Client: My target is a Rap1a immunity protein domain-containing protein from Burkholderia, and my binder is an antibody Fv.

Target sequence: MRTRYKAAAAAFLFATTIGAHAEITTGAKLQEWLSSNDGALHLAATMYIVGVLDDDGVLQAAEMKGLMKPDQAPRHLCASGKAKGPELQQSVARMLNERPELKRMPAVLAVRAALARDYPCS

Starting Fv: VH: EVQLVQSGAEVKKPGASVKVSCKASGYTHDVYFMHWVRQAPGQGLEWIGGILVGVNITKYRRKFQGRVTMTADTSTSTVYMELSSLRSEDTAVYYCTRDEYRDDYFFFAYWGQGTLVTVSS VL: DVQVTQSPSSLSASVGDRVTITCRSSQSTHGYDGYDDLSWYLHKPGKAPQLLIYGASNRASGVPDRFSGSGSGTDFTLTISSLQPEDFATYYCLQEDEFLYTFGQGTKVEIK

Predicted complex (target, then binder):
């Protein structure tokens, strides 16, 4: 095991033992990733958006199996198979520009608002 | 100008449910926050929960979790709050209010007229 | 959950008096975004609440300049510099934290 990895793990464990809770990715942070010229930040943004789509797929499956009532779930997303990474990024970036209040909120809300609008399940 | 108009007063028995509506007018946004606040006789204002219309994500005060459901019908610009397993302590005036955003801050700028819900034997 | 305590719970005052109401939050050190989403409302029986102050210190449109707000973090103050007859009401602060909204218990301002 590399010394840098062990030191990073120790720093992480120390932070969690002093009562800090996990950092929420905000709409502002996601907007920063989406507007960057850095390819790694664009990948981070895409992986975030795909994570929301994957989670929504699990929620849809839970509803179909009767494990969850429809009125207990957010409005579902149907972007899978309709949009690729760049299109997903553009949809979310547009929403964050149009609704700046979403920048102070968890980024998942901006993603869901954008993709529910642009890729509805109808 | 934004206006919020609520459904009329309700009288219910303990154990029943009530569903209060709040219709927004003067308004074109498809994504906004709506909240419900109540005041029981002799009590202060109490936030019940809110819904992000357009996404249908909800957040409820813990004491109401499991008894409250908030929904929206975007075709009619109407938000609903349903409170189940009613008790006499749920007798209150129920307000809808829209969360507004200005100067990087949120606040409750527009309020419905209130709906009296009476729970009695 | 955040607890929000107003002080005093009630007070008696005369027209022209300076009134100060405080709002203290039990907010954790886990500040979400560092914004003080603290607002103040006036409430009279039979009426919907009315916004006075947002963002701790910003007067809402149409609110007279005798109303002022101050504070940050966990301690906030509403001041009425010269109480008027229409100011006898119950006052509430409201704090937002991570989509949870908590009202103070209220401060009833009564005529002496």
């Amino acid at each position: 095991m590399r010394t840098r990895y062990k030191a990073a793990a120790a720093a992480f464990l120390f932070a969690t033992t002093i009562g800090a809770h996990a950092e929420i990715t905000t709409g502002a942070k996601l907007q920063e990733w989406l507007s960057s010229n850095d390819g790694a930040l664009h990948l981070a943004a895409t992986m975030y958006i795909v994570g929301v789509l994957d989670d929504d797929g699990v929620l849809q499956a839970a509803e179909m199996k009767g494990l969850m009532k429809p009125d207990q779930a957010p409005r579902h997303l149907c972007a899978s198979g309709k949009a690729k990474g760049p299109e997903l990024q553009q949809s979310v970036a547009r929403m964050l520009n149009e609704r700046p209040e979403l920048k102070r909120m968890p980024a998942v809300l901006a993603v869901r608002a954008a993709l529910a609008r642009d890729y509805p399940c109808s | 100008e934004v206006q919020l108009v609520q459904s009329g007063a309700e009288v219910k028995k303990p154990g029943a449910s009530v569903k209060v509506s709040c219709k927004a007018s003067g308004y074109t946004h498809d994504v906004y926050f709506m909240h419900w606040v109540r005041q029981a006789p002799g009590q202060g204002l109490e936030w019940i929960g809110g819904i992000l219309v357009g996404v249908n994500i909800t957040k409820y005060r813990r004491k109401f979790q499991g008894r409250v459901t908030m929904t929206a019908d975007t075709s009619t610009s109407t938000v609903y709050m349903e409170l189940s397993s009613l008790r006499s302590e749920d007798t209150a005036v129920y307000y809808c209010t829209r969360d507004e955003y200005r100067d990087d801050y949120f606040f409750f700028a527009y309020w419905g007229q209130g709906t009296l819900v009476t729970v009695s034997s | 959950d955040v607890q929000v305590t107003q002080s005093p719970s009630s007070l008696s005052a005369s027209v022209g008096d300076r009134v100060t109401i405080t709002c203290r939050s039990s907010q954790s050190t886990h500040g979400y975004d560092g914004y003080d989403d603290l607002s103040w409302y006036l409430h009279k029986p039979g009426k919907a609440p009315q916004l006075l102050i947002y963002g701790a210190s910003n007067r809402a449109s149409g609110v007279p300049d005798r109303f002022s707000g101050s504070g940050s973090g966990t301690d906030f103050t509403l001041t009425i510099s010269s109480l008027q007859p229409e100011d006898f009401a119950t006052y509430y602060c409201l704090q937002e934290d991570e989509f949870l909204y908590t009202f103070g218990q209220g401060t009833k301002v009564e005529i002496k």

Where is the site?

Consultant: It spans the helices and loops from R99 to A113, plus the loop holding P74 and R75. Target residues have no prefix, while H: and L: mark the heavy and light chains, numbered sequentially rather than by an antibody scheme. Every structure and effect here is computed, not measured.

Client: What would you expect H:V31->L to do to the strength of binding?

Consultant: It is predicted to strengthen it, making this design the current lead. This CDR-H1 residue keeps its backbone hydrogen bond to R99, and leucine adds packing against R99 and A113. Elsewhere, H:H29 loses its hold on R99, while L:Y32 meets T26. The longer aliphatic side chain may fill space that valine leaves open.

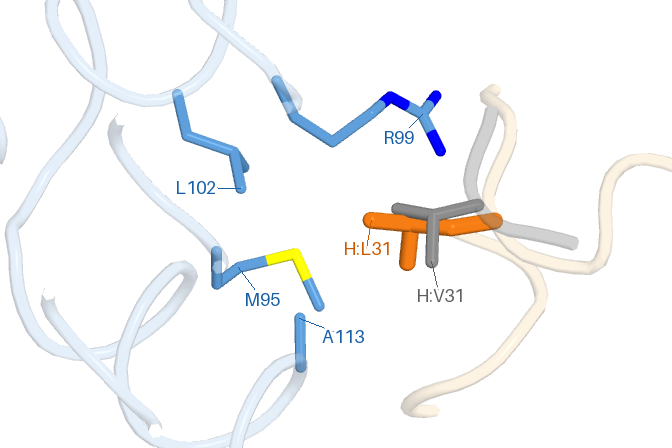
H:V31->L near M95, R99, L102 and A113, with the old side chain gray, the new one orange and target residues blue. Each close-up shows one of several predicted models, with close polar atoms joined by dashes; the discussion ignores those that don't recur across predictions.

Client: Could H:V55->Y boost affinity?

Consultant: No, it is predicted to reduce binding sharply. In CDR-H2, valine rests against R112 and A113 while its backbone hydrogen-bonds to that of R75. With tyrosine, the antibody cannot be placed reliably, so I can only suggest that the ring is too bulky here.

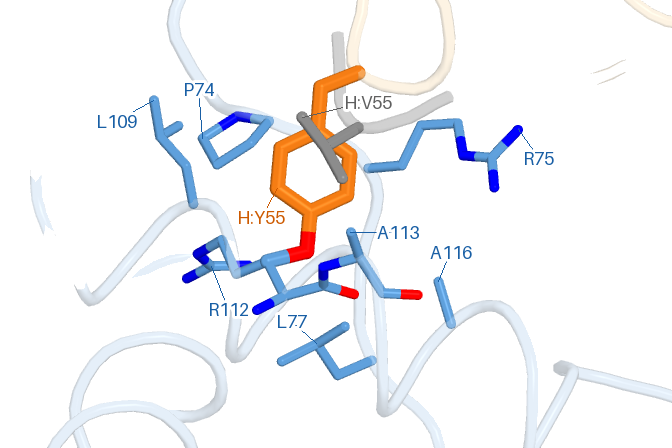
H:V55->Y with the target's P74, R75, L109, R112 and A113.

Client: Is H:Y101->R deleterious to binding?

Consultant: Yes, it is predicted to be severely so. The CDR-H3 tyrosine lies against P100 and E101, whereas the arginine design has no dependable docked arrangement. Aromatic rings pack well on proline, and a positive charge near E101 is apparently no replacement.

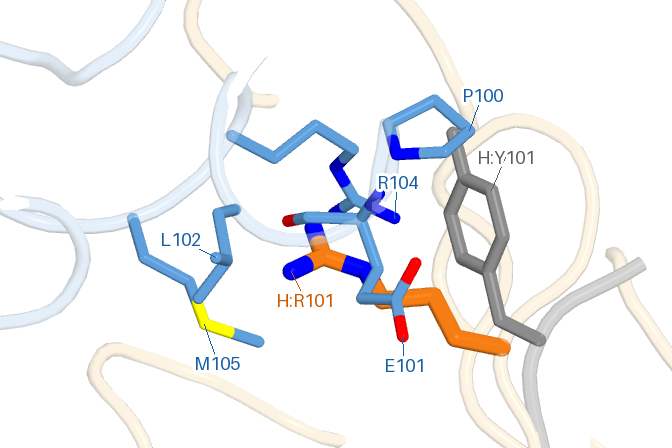
H:Y101->R, laid onto the earlier design's pose, with P100, E101, R104 and M105.

Client: Does the L:Y32->F design hold the target more tightly?

Consultant: Seemingly not; its predicted grip stays similar, so tyrosine stays. In CDR-L1, tyrosine touches T26 and hydrogen-bonds to the R104 backbone. Phenylalanine lacks the hydroxyl but contacts I24, T26, R104, M105 and P106. Broader packing may offset the lost bond.

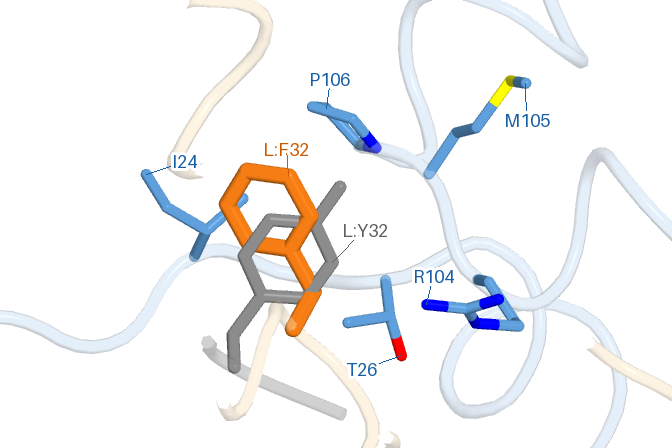
L:Y32->F with the target's I24, T26, R104, M105 and P106.

Client: Briefly, what is the expected effect of H:Y105->R?

Consultant: It is expected to diminish binding. Either side chain at this CDR-H3 position only grazes R104, so the contacts do not explain the loss. Repulsion between the arginines is one possibility.

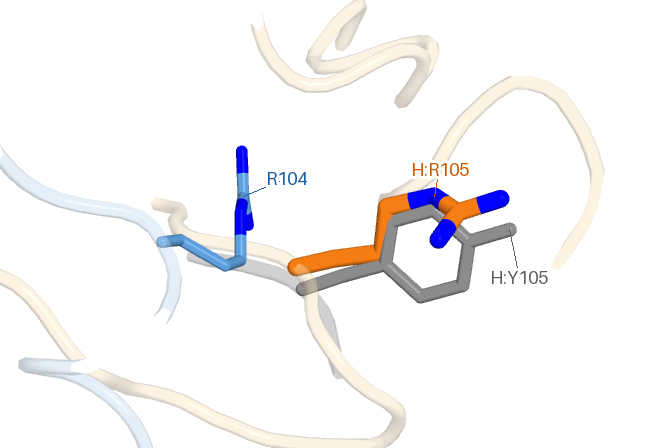
H:Y105->R beside the target's R104.

Client: What should H:D99->L do to binding, if anything?

Consultant: It is predicted to strengthen it, and the substitution joins H:L31 in the current lead. Neither residue makes lasting contact with the target, so the cause is unclear. Replacing a charge with a hydrophobic side chain might help CDR-H3 settle.

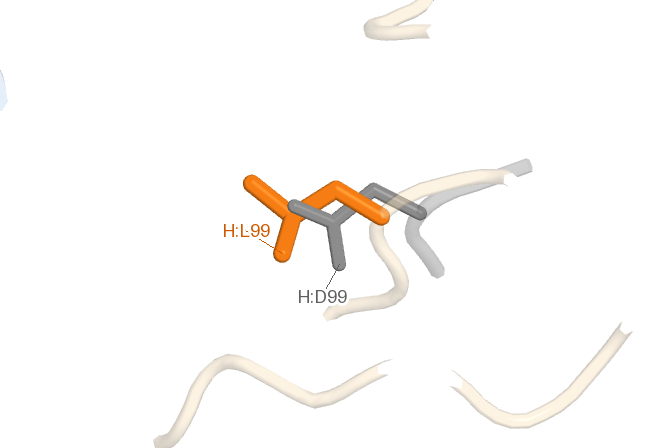
H:D99->L, with no target residue close enough to draw.

Client: Could H:L31->Y raise affinity?

Consultant: No, predicted binding falls steeply. Tyrosine keeps the backbone bond to R99 but no longer packs against it, instead contacting M95, A113 and R117 and hydrogen-bonding to the A113 and R117 backbones. Those additions do not explain the drop. Perhaps leucine fills a space that valine underfills and tyrosine strains.

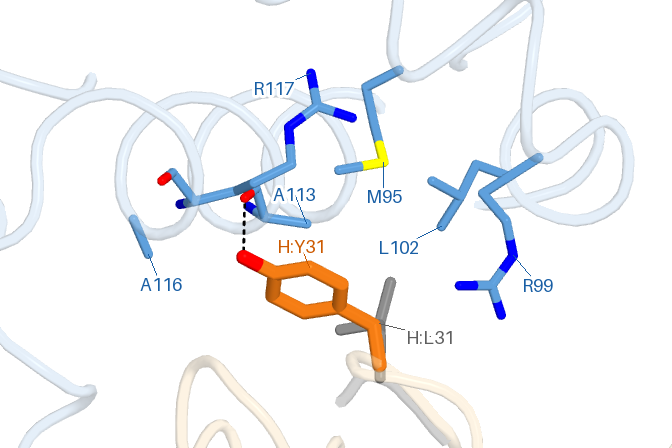
H:L31->Y with the target's M95, R99, A113 and R117.

Client: Does L:D37->Q harm binding?

Consultant: Yes, it is modelled as harmful. The CDR-L1 aspartate forms a salt bridge with R104, which neutral glutamine hardly reaches, and L:Y32 also slips off T26. The negative charge seems to be what counts.

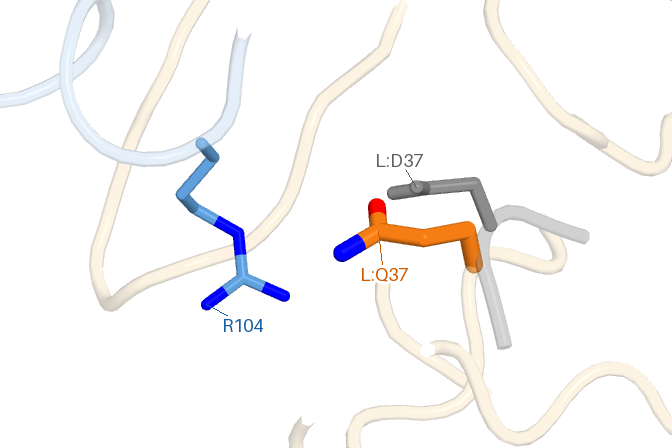
L:D37->Q beside the target's R104.

Client: Does the H:L52->F design grip more tightly?

Consultant: By the prediction, yes, and it becomes the current lead. Leucine in this CDR-H2 position touches only L109, while phenylalanine also reaches L102 and A113. Nearby, H:L31 gains M95 and H:F33 gains L102. The gain may reflect a better fit of these loops across the hydrophobic patch.

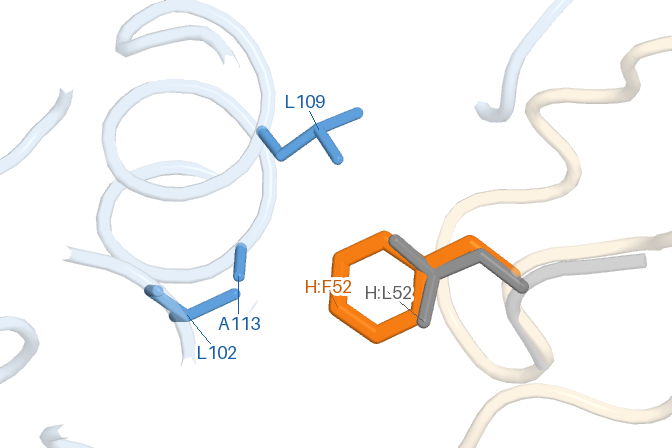
H:L52->F with the target's L102, L109 and A113.

Client: In short, what effect do you expect from H:F33->I?

Consultant: I expect diminished binding. The CDR-H1 ring spans L102, M105 and L109, but isoleucine retains only M105. H:F52 also loses A113, and H:I57 loses R112. A new hydrogen bond from H:N56 to the A73 backbone apparently cannot repay the lost packing.

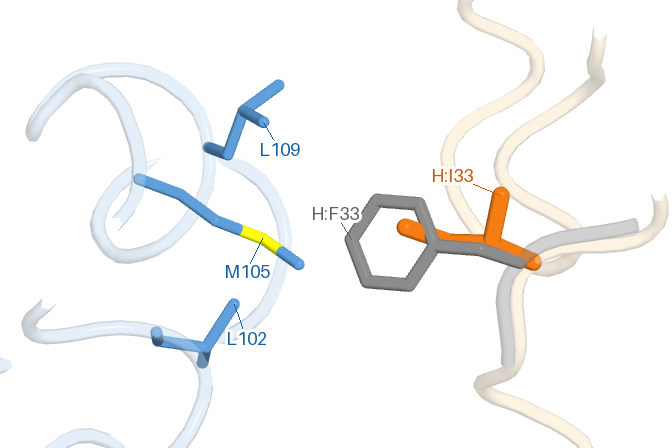
H:F33->I with the target's L102, M105 and L109.

Client: How would H:F106->N change the strength of binding?

Consultant: It is predicted to weaken it greatly. This CDR-H3 phenylalanine presses against E101, R104 and M105, whereas asparagine merely brushes E101 and M105. A small polar group probably cannot cover methionine and the carbon stems of the charged residues as a ring does.

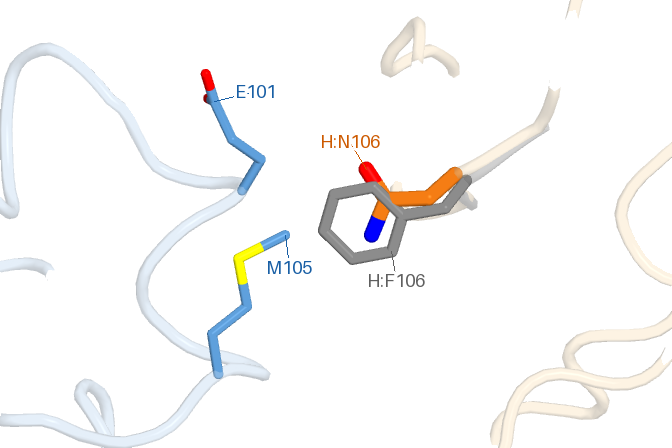
H:F106->N with E101 and M105, the old binder laid onto the new pose.

Client: Could H:F52->I boost affinity?

Consultant: No, modelled binding stays level, and the current lead keeps phenylalanine. Isoleucine holds L109 but gives up L102 and A113, and the antibody shifts. H:L31 trades M95 for L102, H:F33 loses L102, H:I57 loses L109, and H:N56 bonds to the A73 backbone. The rearrangement may compensate, so a ring is not the only way to fit here.

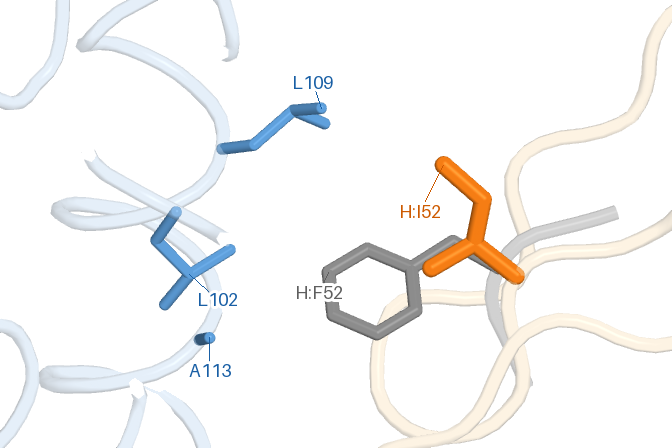
H:F52->I with the target's L102, L109 and A113.

Client: Is L:Y32->L deleterious?

Consultant: No, it is predicted to be neutral, and it is not carried forward. In the current lead, tyrosine only skims E23, while leucine sits against I24 and T26. As with phenylalanine, extra packing in this area seems to bring no net benefit.

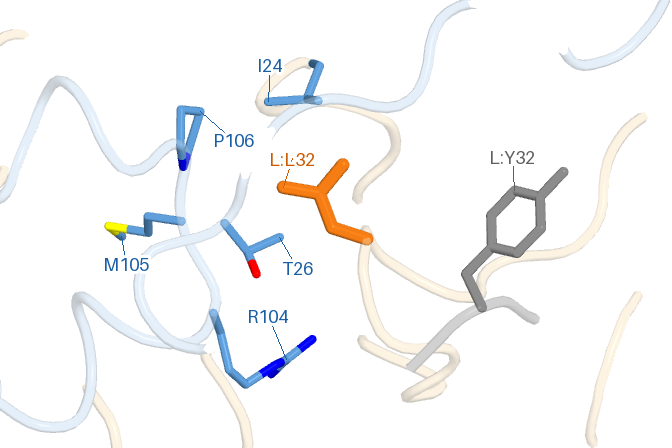
L:Y32->L with I24, T26, R104, M105 and P106, the old binder laid onto the new pose.

Client: Does the L:E96->L design hold on more tightly?

Consultant: Seemingly yes; computed binding improves, and this becomes the current lead. Neither side chain at this CDR-L3 position steadily touches the target, and elsewhere H:I57 loses P74, so the contacts offer no explanation. An effect on the loop's own packing is conceivable.

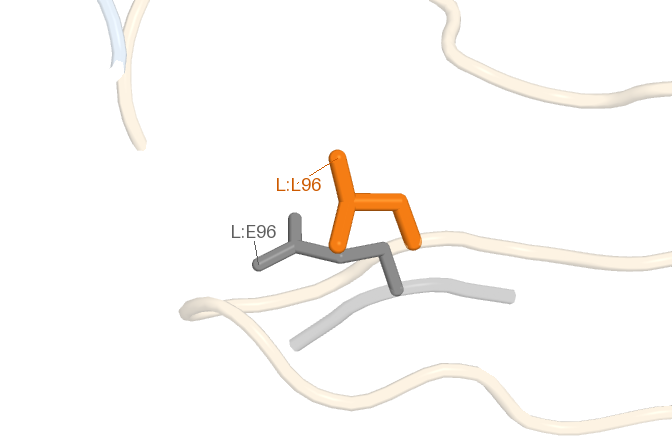
L:E96->L, with no target residue close enough to draw.

Client: Which design ranks highest overall?

Consultant: The one combining H:V31->L, H:L52->F, H:D99->L and L:E96->L. It is predicted to bind far better than the start, and its interface is modelled with confidence.

Its sequence: VH: EVQLVQSGAEVKKPGASVKVSCKASGYTHDLYFMHWVRQAPGQGLEWIGGIFVGVNITKYRRKFQGRVTMTADTSTSTVYMELSSLRSEDTAVYYCTRLEYRDDYFFFAYWGQGTLVTVSS VL: DVQVTQSPSSLSASVGDRVTITCRSSQSTHGYDGYDDLSWYLHKPGKAPQLLIYGASNRASGVPDRFSGSGSGTDFTLTISSLQPEDFATYYCLQLDEFLYTFGQGTKVEIK

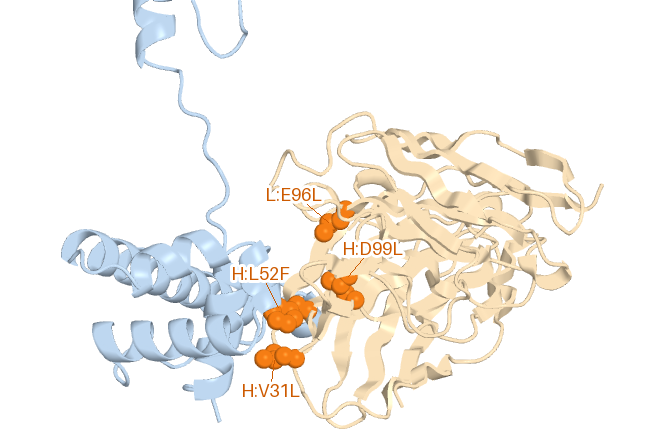
The whole final complex, with the target pale blue, the binder pale orange and side chains that differ from the start as orange spheres.

Client: What does this target want from a binder?

Consultant: The predictions favor hydrophobic cover over M95, L102, M105, L109 and A113. That means leucine at H:31, phenylalanine at H:33, phenylalanine or isoleucine at H:52, and compact valine at H:55. Backbone hydrogen bonds tie H:L31 to R99, and H:G54 and H:V55 to R75.

They also favor the rings of H:Y101 and H:F106 along the stretch from P100 to M105, and negative charge facing R104. L:D33 and L:D37 both form salt bridges there, though only L:D37 is varied in these designs. Away from direct contact, leucine is preferred to the acidic residues at H:99 and L:96, while L:32 accepts tyrosine, phenylalanine or leucine.

The predictions argue against tyrosine at H:31 or H:55, arginine at H:101 or H:105, trading the rings at H:33 or H:106 for smaller side chains, and neutralizing L:D37.